# Designing a Small Binder for a Bacterial Phosphohydrolase

The target is a bacterial phosphohydrolase, or perhaps one domain of it, from a family of enzymes that use water to cleave phosphate groups.

Target sequence: MGDSLTGLIVATTLVLPSKKLIDVDSPMVLRRFGERSFAKGTRRENIQMCQEKIGLSLEEFVRISLESMQKISNDLGL

The site combines a greasy patch (Ile54, Leu56, Phe61, Ile64), a second patch around Met69, Ile72 and Leu76, and a more polar edge at the chain's start, with Asp3, Ser4 and Thr6.

The binder is a 74-residue helical protein.

Starting design: QTLREAFEKFAEAVKNGSVSREEALDLIDKMEESTSSPGVKALLSIFKGLFKRVDPKNIEDAHEFFIAQIRDNL

Its third and fourth helices make the contacts. Leu50 sits on the target's Ile54, Phe61 and Ile64, while Phe65 reaches Met1, Cys50 and Lys53. Every structure and every outcome here is computed; nothing has been measured in a binding experiment.

## 1. Q1P, L43E, I46V, N58R

Would swapping the starting design for the Q1P, L43E, I46V, N58R mutant improve predicted binding to the target?

Yes, a predicted improvement, and it becomes the working design. On helix 3, Leu43 rested on the target's Gly2; Glu43 instead hydrogen-bonds to Ser4 and Thr6. Val46 keeps Ser65 and Met69 and adds Thr6. On helix 4, Arg58 packs on Ile54, which Asn58 only grazed. Residue 1 has no steady contact. An acid probably suits the polar Ser4 and Thr6 better than leucine does, though the four substitutions can't be separated.

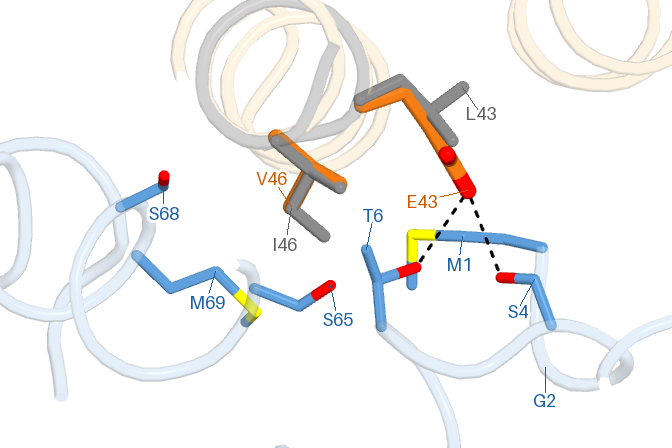
Close-up of I46V and L43E, with the old side chains gray, the new ones orange and the target's Met1, Gly2, Ser4, Thr6, Ser65, Ser68 and Met69 blue. Each close-up shows one of several predicted models, with close polar atoms joined by dashes; the text follows the consensus of the predictions, so the two can differ.

## 2. L50R, V54L, F65Q, F66G

Relative to the working design, is the L50R, V54L, F65Q, F66G mutant predicted to be a tighter or a looser binder?

Much looser, by prediction, so the working design stays. Leu50 had packed on the target's Phe61 and Ile64, Val54 (in the loop after helix 3) on Ile54 and Leu56, and helix 4's Phe65 and Phe66 on Cys50. The model finds no dependable placement for the mutant, so its new contacts can't be read. A likely reason is that charge and polarity replace greasy side chains at a greasy patch.

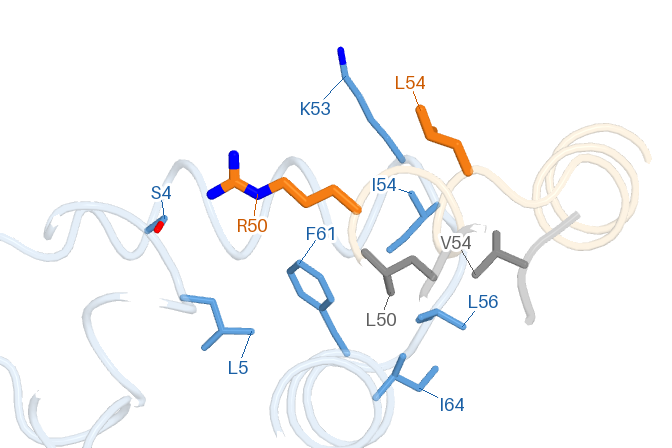
Close-up of L50R and V54L, with the mutant laid onto the earlier design's pose, near the target's Ser4, Leu5, Lys53, Ile54, Leu56, Phe61 and Ile64.

## 3. E32D, K41E, V54K, N73D

Does combining E32D, K41E, V54K and N73D render the binder less effective, by prediction, at binding the target?

Yes, far less effective as modelled, and it is set aside. Asp73, on helix 4, actually gains a hydrogen bond to the backbone of the target's Met1. Elsewhere, Lys54 loses Val54's packing on Ile54 and Leu56, and Asp32, on helix 2, loses a faint touch on Ile72. Glu41 keeps Lys41's light contacts with Ile72, Asp75 and Leu76, but now brings a negative charge near Asp75, which may hurt.

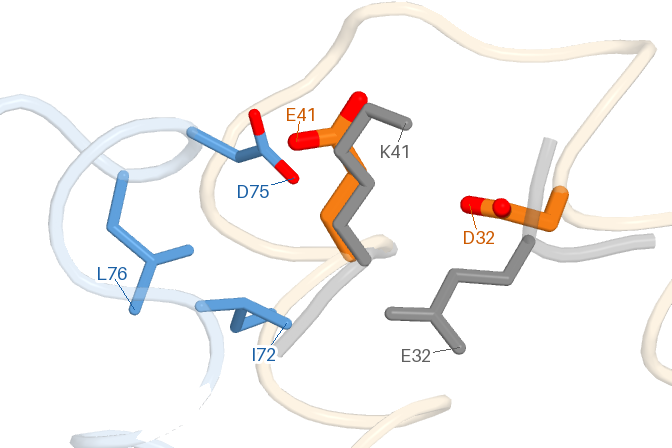
Close-up of K41E and E32D beside the target's Ile72, Asp75 and Leu76.

## 4. A42E, A62G

Would swapping the working design for the A42E, A62G mutant improve predicted binding?

No, a large predicted setback; the working design is unchanged. Helix 3's Glu42 still packs on the target's Thr6, Met69 and Leu76, as Ala42 did, and helix 4's Gly62 still grazes Lys53 and Ile54. Nearby, though, Glu43 no longer packs on Thr6, nor Val54 on Leu56. Perhaps a bulky, charged side chain is a poor neighbor for Met69 and Leu76, but A62G may share the blame.

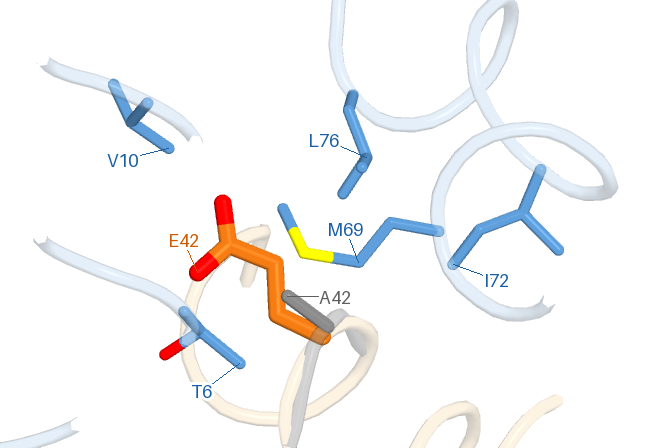
Close-up of A42E with the target's Thr6, Val10, Met69, Ile72 and Leu76.

## 5. K41F, E43D, L50Q, F65L

Relative to the working design, is the K41F, E43D, L50Q, F65L mutant a tighter or a looser predicted binder?

Looser by a wide margin, according to the prediction, and not carried forward. The working design has Glu43 bonded to the target's Ser4 and Thr6, Leu50 on Phe61 and Ile64, Phe65 on Asn46 and Cys50, and Lys41 lightly touching Asp75. No trustworthy bound arrangement emerges for the mutant, so none of these can be traced afterward. Polar Gln50 facing a greasy patch is one plausible cause among four substitutions.

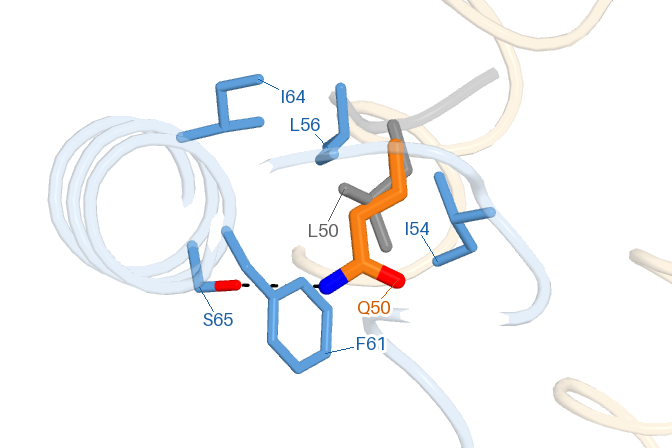
Close-up of L50Q near the target's Ile54, Leu56, Phe61, Ile64 and Ser65.

## 6. P38K, E43S, L50K, A62Q

Does combining P38K, E43S, L50K and A62Q render the binder less effective in the prediction?

Yes, much less effective as computed, so the working design holds. Lys38, at the start of helix 3, still packs on the target's Leu76, as Pro38 did. Ser43 loses both hydrogen bonds, to Ser4 and Thr6. Lys50 keeps Phe61 but drops Ile64, and Gln62 only brushes Lys53. The shorter side chain at 43 and the charge at 50 both plausibly weaken the fit.

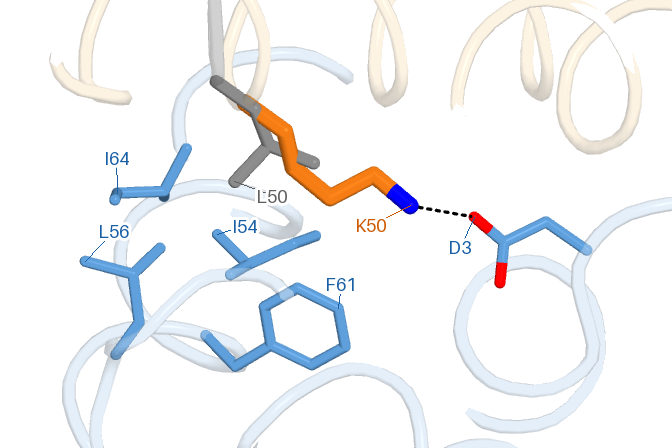
Close-up of L50K with the target's Asp3, Ile54, Leu56, Phe61 and Ile64.

## 7. E32K, V46P, L50V, F65W

Would swapping the working design for the E32K, V46P, L50V, F65W mutant improve the predicted binding?

No, a severe predicted setback, and the working design remains. Trp65 gains the target's Ile54 and Phe61 while losing Asn46. Val50 exchanges Ile64 for Leu56, and Lys32 has no steady contact. Pro46 keeps Ser65 but loses Thr6 and Met69, and Glu43's hydrogen bond to Thr6 goes too. Proline fits poorly inside a helix, which may explain part of the loss.

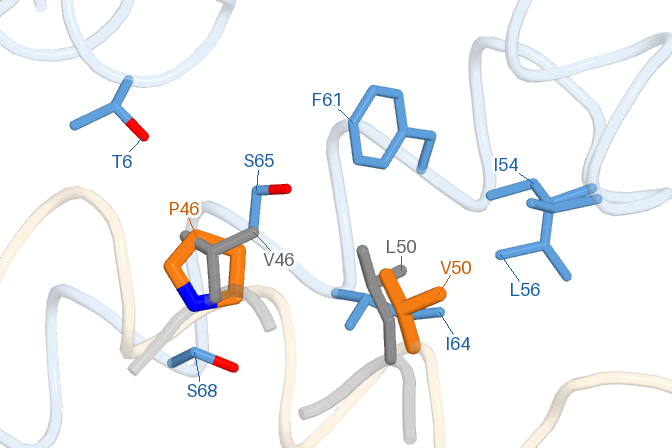
Close-up of L50V and V46P near the target's Thr6, Ile54, Leu56, Phe61, Ile64, Ser65 and Ser68.

## 8. L50F, R53T

Relative to the working design, is the L50F, R53T mutant predicted to bind more tightly or more loosely?

Tighter, the model predicts, and this pair joins the working design. Both positions are on helix 3. Leu50 packed on the target's Phe61 and Ile64; Phe50 covers those plus Ile54 and Leu56. Thr53 still packs on Ile64, as Arg53 did, without placing a positive charge near Lys71. The larger aromatic ring probably fills the greasy patch better, though R53T may also contribute.

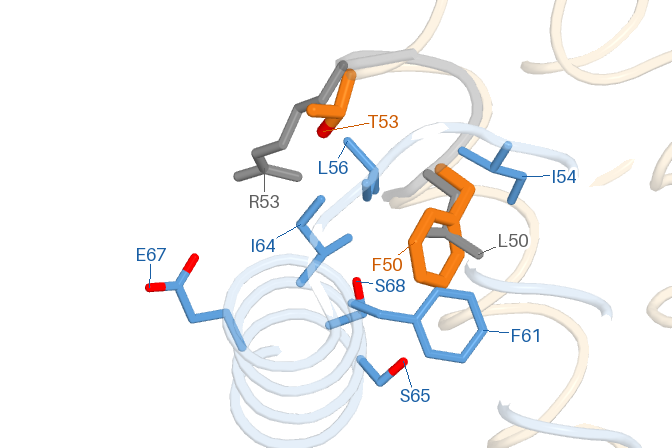
Close-up of L50F and R53T with the target's Ile54, Leu56, Phe61, Ile64, Ser65, Glu67 and Ser68.

## 9. E43F, F66Q

Does pairing E43F with F66Q render the binder less effective at binding the target, as predicted?

Yes, far less effective by prediction; neither substitution is kept. Phe43 still packs on the target's Thr6 but gives up Glu43's hydrogen bonds to Ser4 and Thr6. On helix 4, Phe66 had packed on Cys50 and Ile54, whereas Gln66 only skims Ile54. Each substitution seems to put the wrong polarity in its place, and the pair can't say which matters more.

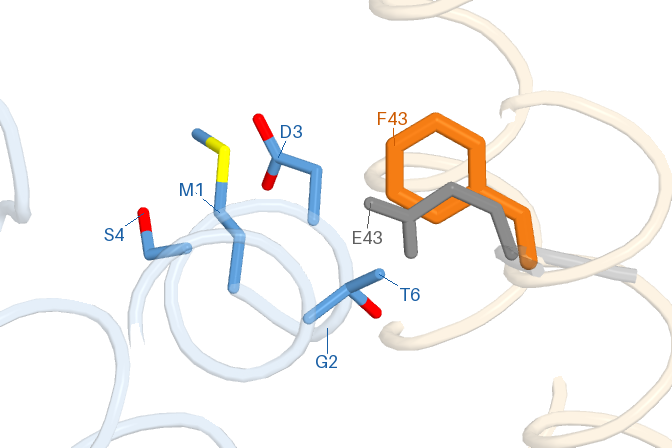
Close-up of E43F near the target's Met1, Gly2, Asp3, Ser4 and Thr6.

## 10. A42T, V46I

Would swapping the working design for the A42T, V46I mutant improve predicted binding to the target?

No, a plain predicted setback, so the working design is untouched. Ala42 packed on the target's Thr6 and Leu76, where Thr42 makes only light contacts. Ile46 keeps Met69 but loses Ser65. Glu43, next door, also loses its hydrogen bonds to Ser4 and Thr6. Both substitutions add bulk, and this part of helix 3 may have little room for it.

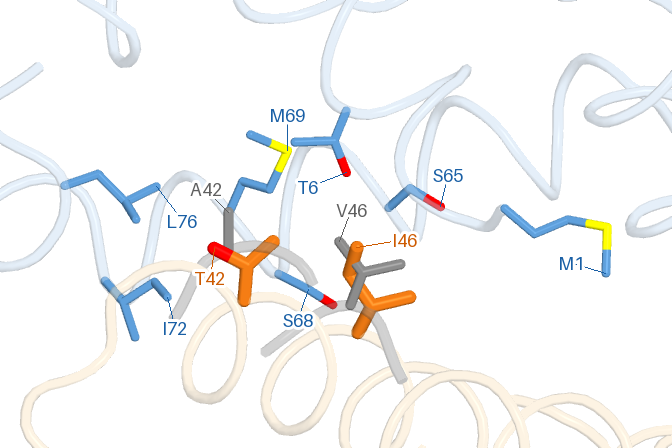
Close-up of A42T and V46I with the target's Met1, Thr6, Ser65, Ser68, Met69, Ile72 and Leu76.

## 11. K41I, S45V, F50S, Q69E

Relative to the working design, is the K41I, S45V, F50S, Q69E mutant a tighter or a looser binder in the prediction?

Looser, as modelled, and it goes no further. Ser50 merely touches the target's Ile54, Leu56, Phe61 and Ile64, where Phe50 packed firmly. Val45 gains Ser68 and Met69 but loses Ser45's hydrogen bond to the backbone of Ser68. Ile41 trades Asp75 for Leu76. On helix 4, Glu69 leaves Ser4 and sits near the like-charged Asp3. Small, polar Ser50 is a likely contributor.

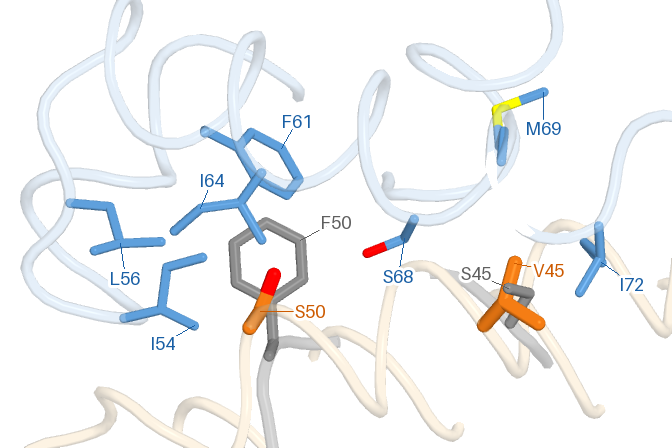
Close-up of F50S and S45V near the target's Ile54, Leu56, Phe61, Ile64, Ser68, Met69 and Ile72.

## 12. P38K, G39A, S45A, I59M

Does combining P38K, G39A, S45A and I59M render the binder less effective by prediction?

No, far more effective as predicted, and all four enter the working design. Lys38 keeps Pro38's packing on the target's Leu76. Ala39 now packs on Met1, which Gly39 only grazed. Ala45 stays on Ile72 but gives up the hydrogen bond to Ser68's backbone, and Met59, on helix 4, lightly touches Ile54. Alanine's extra methyl group at 39 may help, but the contacts hardly account for so large a gain.

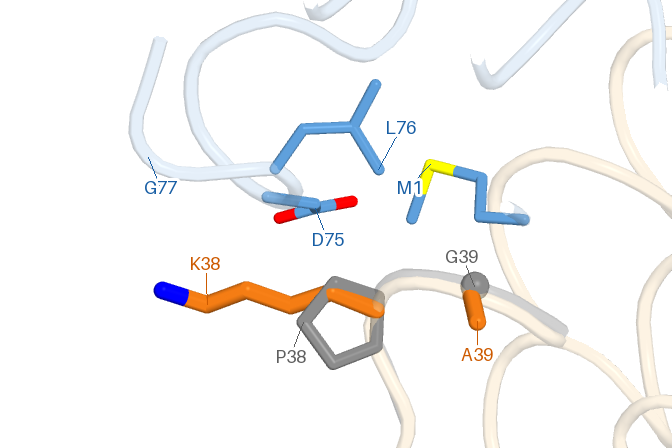
Close-up of P38K and G39A with the target's Met1, Asp75, Leu76 and Gly77.

## 13. F50L, F51L, R58N, F65I

Would swapping the working design for the F50L, F51L, R58N, F65I mutant improve the modelled binding?

No, a large setback in the prediction, and the working design stands. Leu50 keeps the target's Ile54, Phe61 and Ile64 but loses Leu56 and Ser65. Ile65 loses Asn46 and Ile47, gaining Lys53. Asn58 still packs on Ile54, and residue 51 touches nothing before or after. Losing two aromatic rings probably leaves the greasy surface less well covered.

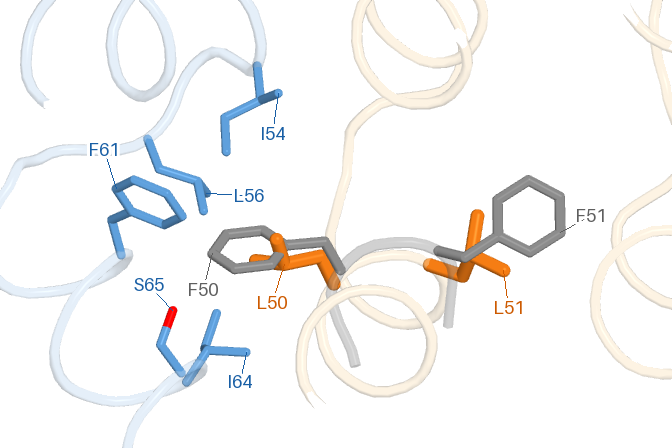
Close-up of F50L and F51L near the target's Ile54, Leu56, Phe61, Ile64 and Ser65.

## 14. T53V, A62L

Relative to the working design, is the T53V, A62L mutant predicted to be the tighter or the looser binder?

Much looser, the prediction says, so neither substitution is adopted. Val53 only grazes the target's Ile64, where Thr53 packed. Leu62 gains packing on Ile54, and Arg58 gains a hydrogen bond to Lys53's backbone. Yet Phe50 loses Ser65, and Phe65 loses Asn46 and Ile47. The bulkier Leu62 may disturb those neighbors, though T53V could matter as well.

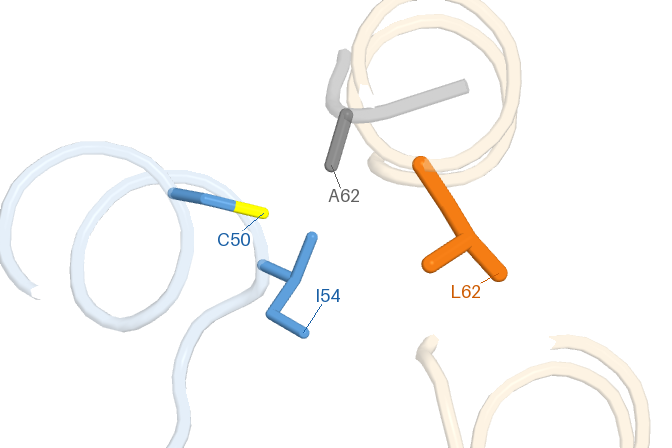
Close-up of A62L with the target's Cys50 and Ile54.

## 15. M31L, F51L

Does pairing M31L with F51L render the binder less effective at binding, according to the prediction?

No, more effective as computed, and the pair is carried forward. Neither position, 31 on helix 2 or 51 on helix 3, has a steady contact with the target before or after. Elsewhere, Arg58 gains a hydrogen bond to Gly55's backbone, and Lys52 no longer sits near the like-charged Lys71. Those shifts may help, but the direct contacts don't explain the gain.

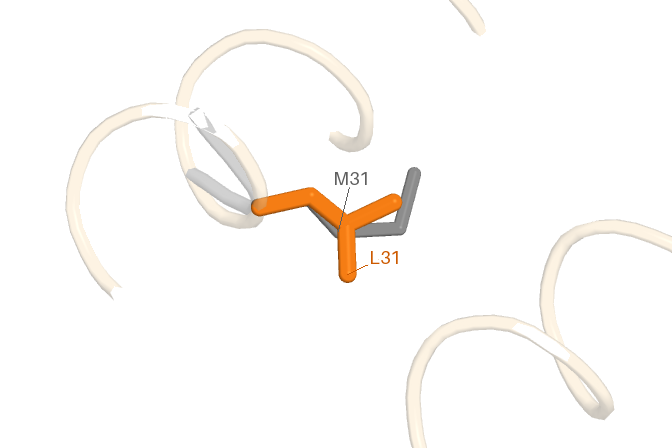
Close-up of M31L, which has no target residue close enough to be drawn.

## 16. E32K, R58K

Would swapping the working design for the E32K, R58K mutant improve predicted binding to the target?

No, it's a lateral change by prediction, and the working design is kept. Glu32 sat near the target's like-charged Asp75; Lys32 removes that clash of charges and lightly touches Ile72. Lys58 still packs on Ile54 but loses Arg58's hydrogen bond to Gly55's backbone. The two effects may roughly cancel.

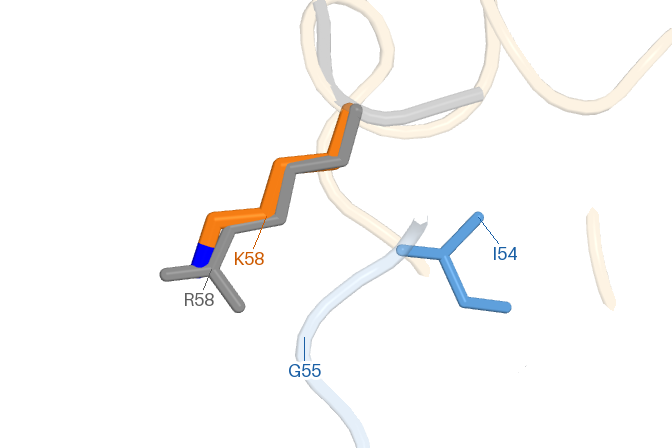
Close-up of R58K near the target's Ile54 and Gly55.

## 17. A45V, F50M, R58F, F66Y

Relative to the working design, is the A45V, F50M, R58F, F66Y mutant a tighter or a looser binder, as predicted?

Far looser in the prediction, so the working design is unchanged. Val45 adds the target's Ser68 and Met69 to Ile72, but Met50 loses Ile54 and Leu56. Phe58 stays on Ile54 without the hydrogen bond to Gly55's backbone, and Tyr66 trades Phe61 for Ile54. Replacing the aromatic ring at 50 probably costs coverage, though any of the four may contribute.

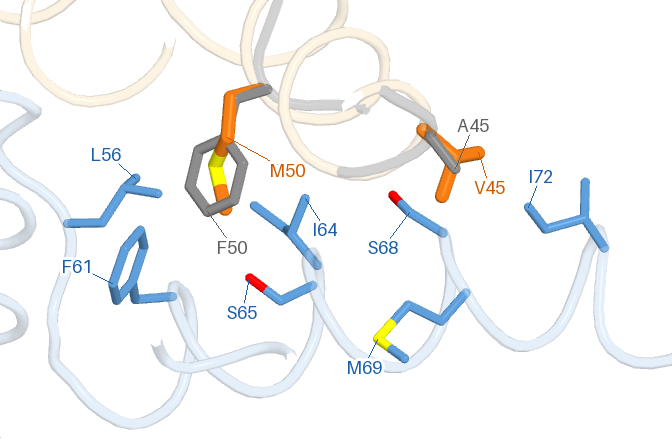
Close-up of F50M and A45V with the target's Leu56, Phe61, Ile64, Ser65, Ser68, Met69 and Ile72.

## The design that comes out on top

The best design overall is the M31L, F51L mutant, which carries every substitution adopted before it. It is predicted to bind far better than the starting design.

Final design: PTLREAFEKFAEAVKNGSVSREEALDLIDKLEESTSSKAVKAELAVFKGFLKTVDPKRMEDAHEFFIAQIRDNL

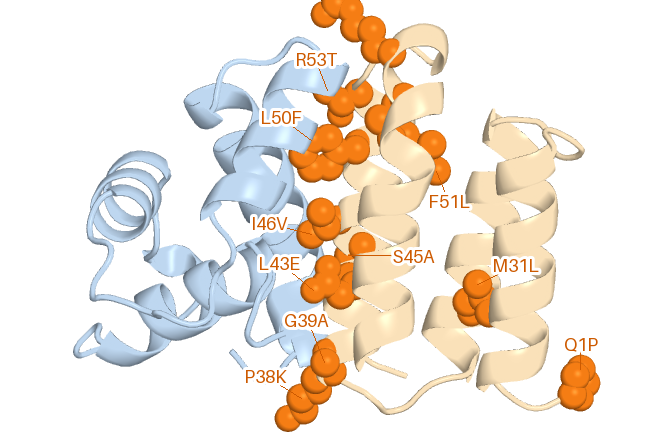
The whole final complex, with the target pale blue, the binder pale orange and the side chains that differ from the start shown as orange spheres.

## What this target wants from a binder

The predictions favor a large aromatic side chain at binder position 50, set against the target's Ile54, Leu56, Phe61 and Ile64. Phenylalanine arrives in an improved mutant, and every other replacement tried there, whether polar, charged or simply smaller, appears in a weaker one. Phenylalanine also looks best at 65 and 66, near Cys50 and Phe61, since no replacement at either has appeared in a better mutant. These substitutions always came in combination, so the evidence is suggestive.

At the polar edge, they favor glutamate at 43, bonded to Ser4 and Thr6; aspartate, serine and phenylalanine all coincide with large losses. Small side chains look safest at 42 and 62, and valine at 46. Alanine at 39 and 45 belongs to a much better mutant, though its share is unknown. At 58, arginine or lysine seems workable, while asparagine and phenylalanine appear only in losing company once arginine is in place.

What to avoid, on this evidence, is charge or polarity against the greasy patch, proline within helix 3, and extra acid near Asp3 or Asp75. A new contact alone is weak evidence: several mutants gain one and are still predicted to bind worse.